# Antibody substitutions against S-adenosylmethionine decarboxylase

Target, S-adenosylmethionine decarboxylase proenzyme from Actinomyces: MSAVSLCSVSYKISGAEPHALNDLPTVESILLDAAWEAGLTAVSTAHHRFEPQGLSAVIILSESHIAAHTWPESGDGYVTLTSCRTLTPAQIEAVGEMVRRRLRARHVISSGTTL

Starting Fv, numbered sequentially along each chain: VH: EVQLQESGPSLVKPSQTLSLTCSVTGDYDYYYARSWIRKFPGNKLEYMGYIAYAGNTYYHPSLKSRISITRDTSKNQYYLQLNSVTTEDTATYYCASNRITVWGAGTTVTVSS VL: DIVLTQSPATLSVTPGDSVSLSCRASQSVGRMLHWYQQKSHESPRLLIKYASTSMSGIPSRFSGSGSGTDFTLSINSVETEDFGMYFCQQLLQKTVTFGGGTKLEIK

This is the structural model for those sequences.
Amino acid sequence: MSAVSLCSVSYKISGAEPHALNDLPTVESILLDAAWEAGLTAVSTAHHRFEPQGLSAVIILSESHIAAHTWPESGDGYVTLTSCRTLTPAQIEAVGEMVRRRLRARHVISSGTTL
Amino acid sequence: EVQLQESGPSLVKPSQTLSLTCSVTGDYDYYYARSWIRKFPGNKLEYMGYIAYAGNTYYHPSLKSRISITRDTSKNQYYLQLNSVTTEDTATYYCASNRITVWGAGTTVTVSS
Amino acid sequence: DIVLTQSPATLSVTPGDSVSLSCRASQSVGRMLHWYQQKSHESPRLLIKYASTSMSGIPSRFSGSGSGTDFTLSINSVETEDFGMYFCQQLLQKTVTFGGGTKLEIK
């Protein structure tokens, strides 16, 4: 019987397109695509729209979650991805580049922890 | 914009391996999964699986003992192999972009003696 | 697996009629639902992504609504080129599933 492990990766987004950061379908599609890239199974979603703008969105996974929080006014955001399995460097990079391209971000910086 | 084209045999005998190729051209978006889907006679659609950019795969549980999805990134080609086919595998096979937003033209495969 | 039930199975209409096609999921899929049109001898064409977002180039007479378990594709003033099959598809789970389809045909 394996012990439960934790892989957590955070992506800091800067210089992104304000309209994309405020478009719920765009943000949700990024999270879903990230789950597919990481081989993770989505089971439900939730979100909140802020006034006058900005989003918090989460995809609940069978064992963890992927969440995004955005600040269109400054072009910033974060994506957090957790998993009960270790993600490869290639998977971590692929998600980061997906986020960067979809949001037209200037920079996406990642950092991960495995426990 | 991305374009996908399936190719391979139109007739395969029972117990053989079905092998199909998906050639991808156009504005290629990086870091996306590529999927295989089939449509049976009678218009029933079945999702078969995907291969992610990093190379990991997902297969529909009913197919996982017989299916293999692979790729050659230098050629922008994606491959489907389905082993031990029966007449129940007769279908039109499609490849598709991530999230199944763009479909290929499809190729019809008949499994018959 | 998430089962998608489409109704009606067949919808016979006269051009100019407005119609609604239903897709019901066995459990919530949030907004993770696509609508496709497929005409004879063609590949499926994505009409509406994520429940309500129209794809570029899709006529404005097509619209989608709903979330959770109940979804609707609406076609205002059906045109002759609209006849064919319509499918819904959930993409919340990687075991992707499709509805059985609604055939839109001329009365």

All structures, and all verdicts on whether binding rose, fell or held, were computed rather than measured.

## 1. Light-chain 50

Light-chain Tyr50Thr, in CDR-L2, was computed to be neutral, so the starting design remained the current lead. Tyrosine had rested against target Pro25 and Ser29, whereas threonine only grazed Pro25. Light-chain Arg31 meanwhile reached target Leu24. The ring appeared dispensable.

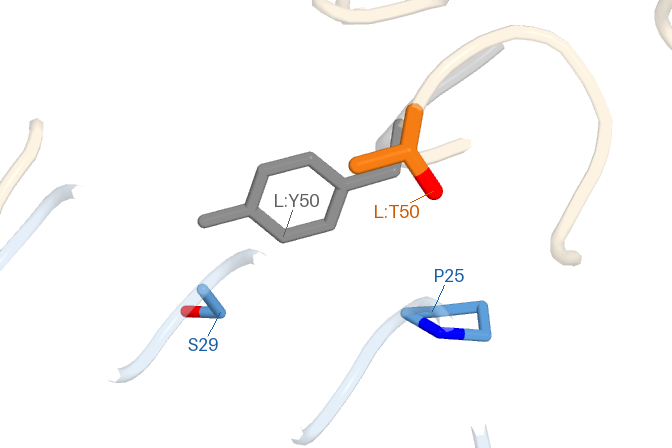
Light-chain Tyr50Thr near target Pro25 and Ser29, with the old side chain gray, the new one orange and target residues blue. Dashes in these pictures mark polar contacts in a single prediction; the description keeps to bonds found in a majority of the models.

## 2. Heavy-chain 31 and 35, light-chain 50 and 93

Heavy-chain Tyr31Asp and Ser35Tyr with light-chain Tyr50His and Gln93Ile were expected to hurt greatly. The complex could not be modelled reliably. Tyr31 had lain against target Ala94 and Glu97, where aspartate might be repelled, but no single substitution could be blamed.

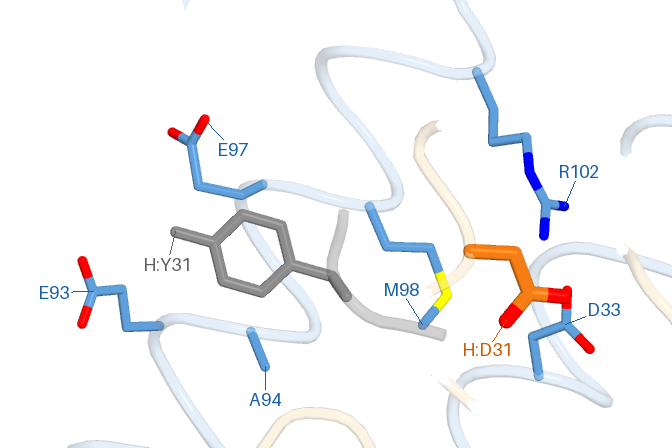
Heavy-chain Tyr31Asp, overlaid on the earlier pose, near target Ala94 and Glu97.

## 3. Heavy-chain 53 and 99, light-chain 32 and 93

Combining heavy-chain Tyr53Arg and Arg99Gln with light-chain Met32Arg and Gln93Leu was computed to be unfavorable. In CDR-H3, Gln99 replaced a salt bridge to target Asp33 with a hydrogen bond. Light-chain Arg32 lost methionine's packing against target Leu32 and Thr45, and heavy-chain Tyr32 let go of target Arg102. Any of these losses could have contributed.

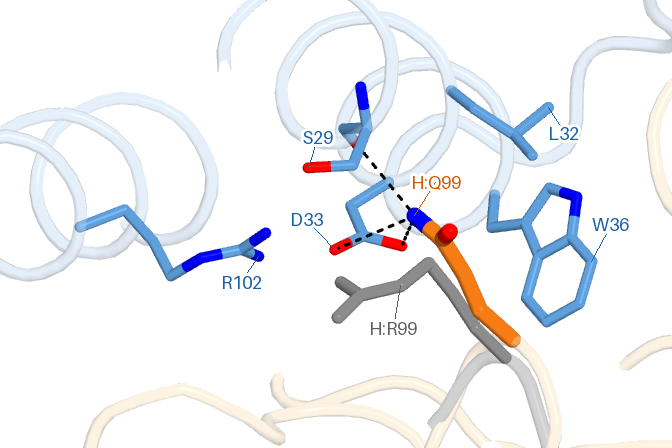
Heavy-chain Arg99Gln near target Ser29, Leu32 and Asp33.

## 4. Light-chain 96

Light-chain Val96Ile, in CDR-L3, was expected to make no difference and was not kept. Both branched, nonpolar side chains lay against target Trp36, and the extra carbon found no new partner.

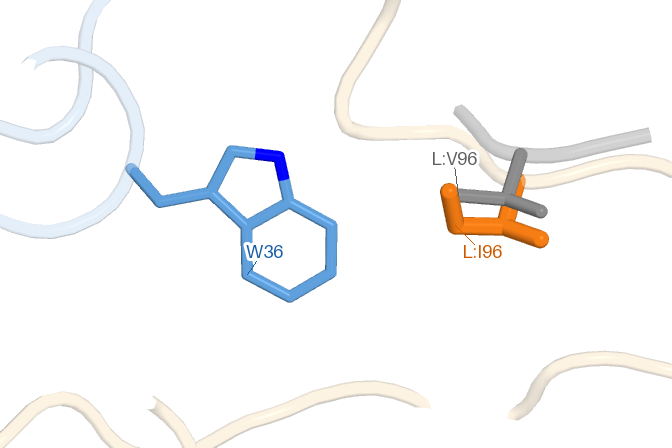
Light-chain Val96Ile beside target Trp36.

## 5. Heavy-chain 54

Heavy-chain Ala54Tyr, in CDR-H2, was computed to be strongly unfavorable. Tyrosine preserved the backbone hydrogen bond to target Glu37 and the packing against Ala90 and Gln91, and even reached Ala94. The contacts did not explain the result, though the ring may have been too bulky beside this helix.

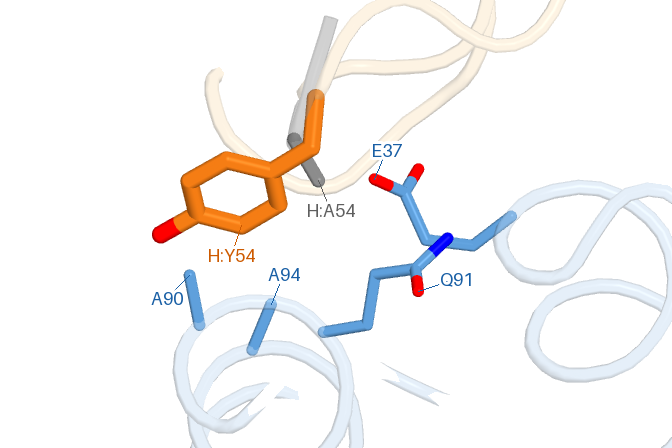
Heavy-chain Ala54Tyr near target Glu37, Ala90, Gln91 and Ala94.

## 6. Heavy-chain 50

A large penalty was predicted for heavy-chain Tyr50Arg, in CDR-H2. Tyrosine had both packed against target Trp36 and hydrogen-bonded to its backbone; arginine kept only the packing. Heavy-chain Asn56 also lost its bond to the target Glu37 backbone. A flexible, charged side chain seemed a poor replacement for a rigid ring bearing a hydroxyl.

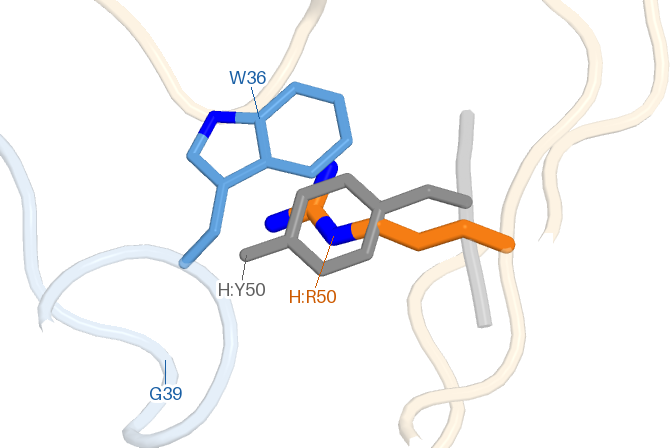
Heavy-chain Tyr50Arg near target Trp36 and Gly39.

## 7. Light-chain 94

Light-chain Lys94Arg, in CDR-L3, was expected to help and became the current lead. Arginine retained lysine's hydrogen bond to the target Gly39 backbone, added one to Thr41 and packed against Trp36, Gly39 and Leu40. Its flat guanidinium group, rich in hydrogen-bond donors, probably suited this loop well enough to outweigh the like charge of nearby target Arg85.

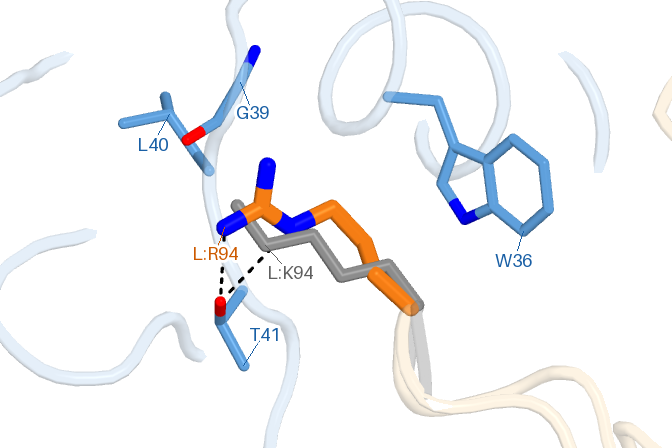
Light-chain Lys94Arg near target Trp36, Gly39, Leu40 and Thr41.

## 8. Heavy-chain 32 and 50

Together, heavy-chain Tyr32Asp and Tyr50Phe were expected to hurt. In CDR-H1, Asp32 gave up tyrosine's hydrogen bond and packing with target Arg102 and brought a negative charge close to target Asp33. Phe50 still met target Trp36 but had no hydroxyl to bond with its backbone. Either substitution could have been responsible.

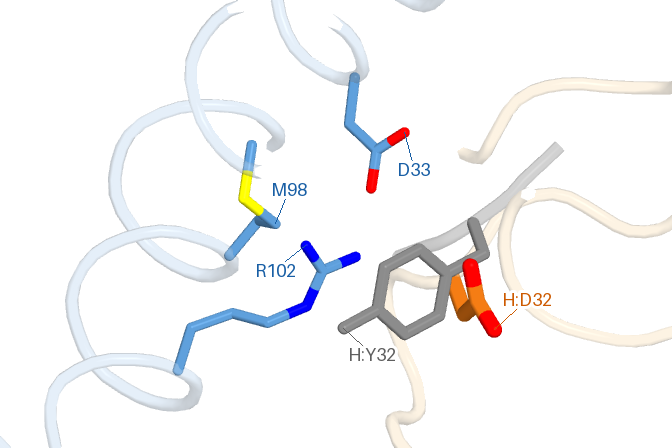
Heavy-chain Tyr32Asp near target Asp33 and Arg102.

## 9. Heavy-chain 52, light-chain 94

Pairing heavy-chain Ala52Tyr with light-chain Arg94Phe was computed to be highly unfavorable. No dependable pose emerged, leaving the cause uncertain. Tyrosine may have crowded target Glu37, which alanine had touched, and phenylalanine could not supply arginine's side-chain hydrogen bonds.

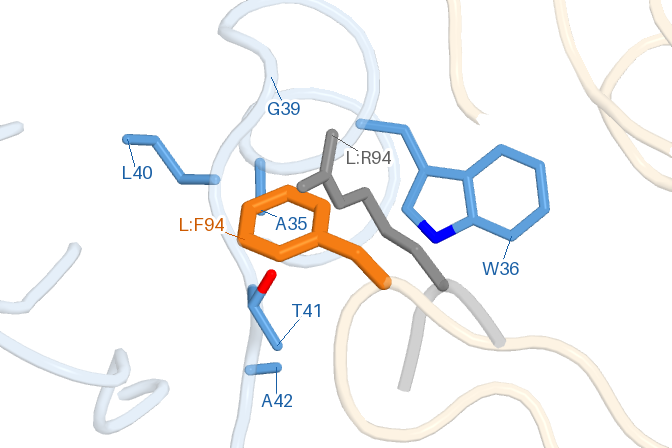
Light-chain Arg94Phe, overlaid on the earlier pose, near target Trp36, Gly39 and Thr41.

## 10. Heavy-chain 29, 50 and 53, light-chain 92

Heavy-chain Asp29Glu, Tyr50Met and Tyr53Glu with light-chain Leu92Gly were expected to hurt badly. The antibody shifted on the target. Met50 lacked the hydrogen bond to target Trp36, and Gly92 exchanged leucine's packing along the target's Ala42 to Ser44 for a backbone bond to Ala42. Glu53 formed a salt bridge with target Arg102 but lost its bond to Glu37. The new polar contacts apparently could not offset the losses.

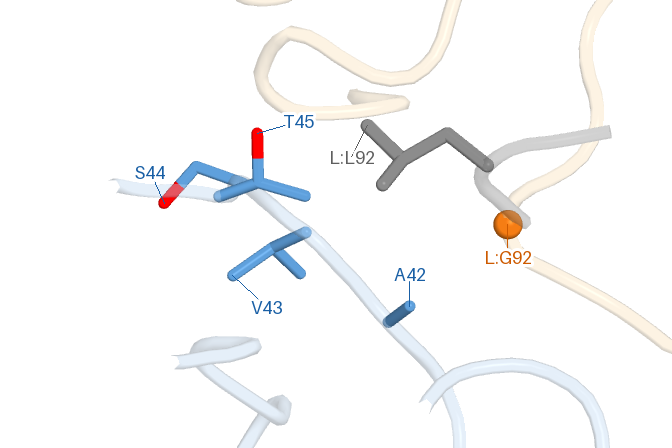
Light-chain Leu92Gly near target Ala42, Val43 and Ser44.

## 11. Light-chain 50

With light-chain Tyr50Arg, computed binding was essentially unchanged, and the current lead stood. Arginine lay against target Ser29, as tyrosine had, and also Pro25, while heavy-chain Tyr47 and light-chain Leu91 lost packing on target Trp36 and Leu32, respectively. As in step 1, this position seemed tolerant.

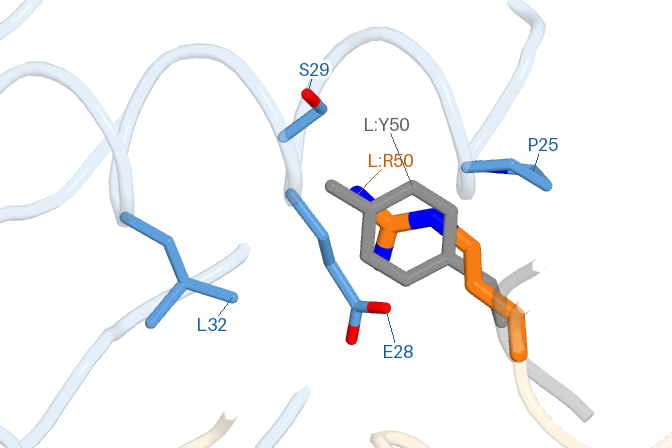
Light-chain Tyr50Arg near target Pro25 and Ser29.

## 12. Heavy-chain 53 and 98

Heavy-chain Tyr53Trp plus Asn98Gly was computed to be favorable, and both were carried forward. Tryptophan kept the backbone bond to target Glu37 and the packing against Ala94. Asn98 had no stable partner in the current lead, and glycine only brushed target Trp36. However, heavy-chain Arg99 gained hydrogen bonds to target Ser29. Glycine may have let CDR-H3 settle, although neither substitution was tried alone.

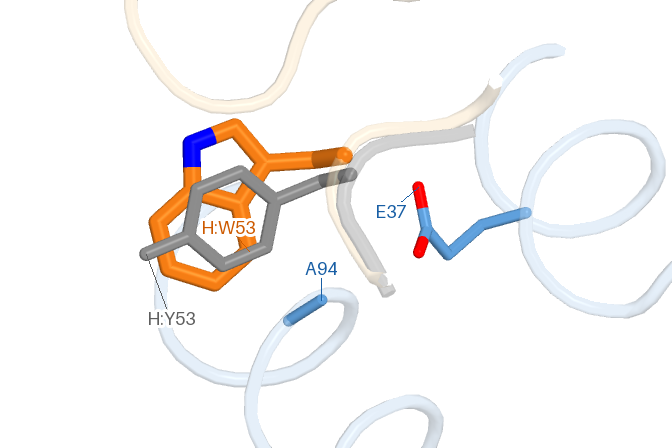
Heavy-chain Tyr53Trp near target Glu37 and Ala94.

## 13. Heavy-chain 50

Heavy-chain Tyr50Gly was expected to hurt severely. Removing the side chain eliminated the hydrogen bond to target Trp36 and nearly all packing against it. Heavy-chain Arg99 also lost its bonds to target Ser29 and its packing against Asp33, suggesting that the tyrosine supported the wider interface.

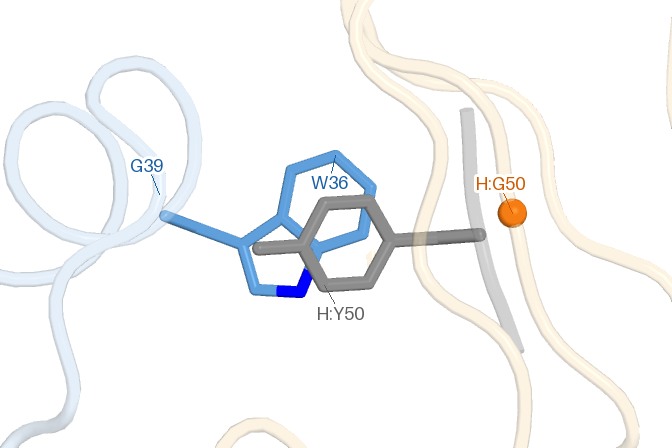
Heavy-chain Tyr50Gly near target Trp36 and Gly39.

## 14. Light-chain 50 and 92

The light-chain pair Tyr50Trp and Leu92Phe was computed to be unfavorable. Both rings spread further over the target, Trp50 to Glu28 and Phe92 to Ser44 and Thr45. Yet tyrosine's hydrogen bond to target Ser29 disappeared, as did light-chain Arg31's contact with target Leu24. The contacts offered no clear explanation.

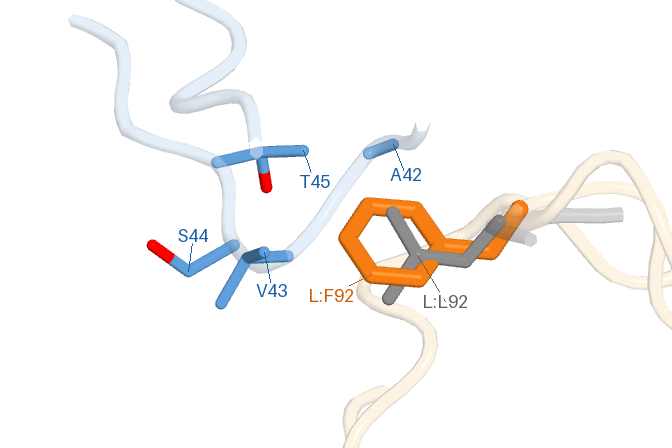
Light-chain Leu92Phe near target Ala42, Val43, Ser44 and Thr45.

## 15. Heavy-chain 50

Heavy-chain Tyr50Ile was expected to hurt substantially, and its placement on the target was too uncertain to interpret. Isoleucine offered neither a ring nor a hydroxyl for target Trp36, so hydrophobicity alone seemed insufficient here.

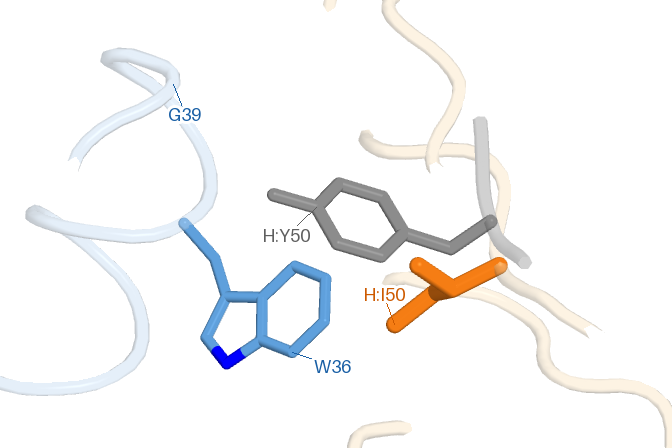
Heavy-chain Tyr50Ile near target Trp36 and Gly39.

## 16. Heavy-chain 28, 32 and 56, light-chain 91

Heavy-chain Tyr28Leu, Tyr32Ser and Asn56Thr with light-chain Leu91Gly were expected to help, and all were kept. Ser32 gave up target Arg102 but hydrogen-bonded to Asp33, the residue aspartate had probably repelled in step 8. Thr56 retained the bond to the target Glu37 backbone, packed against that residue and added a bond to Gln91. Positions 28 and 91 had little target contact before or after. Well-matched hydroxyls plausibly contributed, but no substitution was isolated.

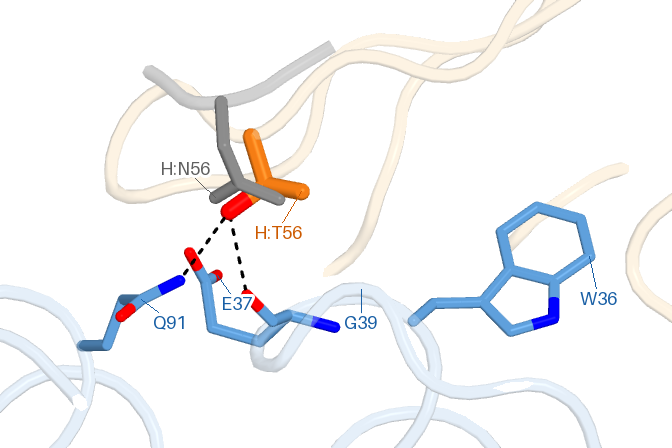
Heavy-chain Asn56Thr near target Glu37 and Gln91.

## The best design and what the predictions favored

Step 16 gave the best design, computed to be far more favorable than the start. It carried heavy-chain Tyr28Leu, Tyr32Ser, Tyr53Trp, Asn56Thr and Asn98Gly, and light-chain Leu91Gly and Lys94Arg.

Final sequences: VH: EVQLQESGPSLVKPSQTLSLTCSVTGDLDYYSARSWIRKFPGNKLEYMGYIAWAGTTYYHPSLKSRISITRDTSKNQYYLQLNSVTTEDTATYYCASGRITVWGAGTTVTVSS VL: DIVLTQSPATLSVTPGDSVSLSCRASQSVGRMLHWYQQKSHESPRLLIKYASTSMSGIPSRFSGSGSGTDFTLSINSVETEDFGMYFCQQGLQRTVTFGGGTKLEIK

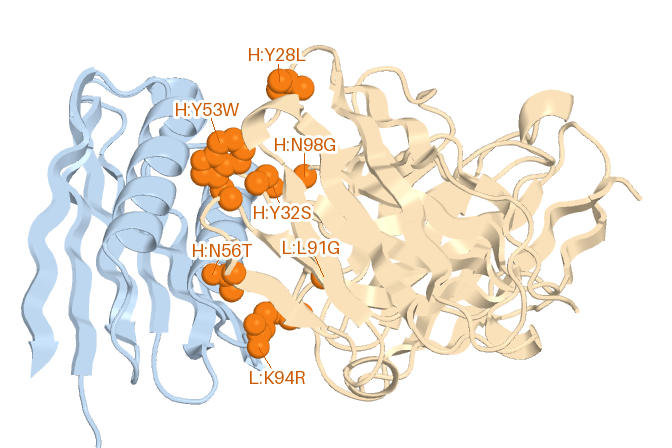
The final complex, with the target pale blue, the antibody pale orange and side chains differing from the start as orange spheres.

The modelled interface centered on target Trp36. The predictions favored tyrosine at heavy-chain 50, whose ring and hydroxyl both engaged it, and arginine at light-chain 94, which also bonded to the adjoining loop. Valine or isoleucine served at light-chain 96, and light-chain 50 accepted threonine or arginine.

With less direct evidence, they favored heavy-chain Arg99 and Ser32 as charged and polar partners for target Asp33, and heavy-chain Trp53, Ala54 and Thr56 around target Glu37. Heavy-chain Tyr31 against the target's Ala94 to Arg101 helix and light-chain Leu92 beside Val43 supplied packing.

The clearest things to avoid were replacing heavy-chain Tyr50 and placing a large ring at heavy-chain 54. Combined substitutions also cautioned against bulk at heavy-chain 52 and negative charge beside target Asp33 or Glu97.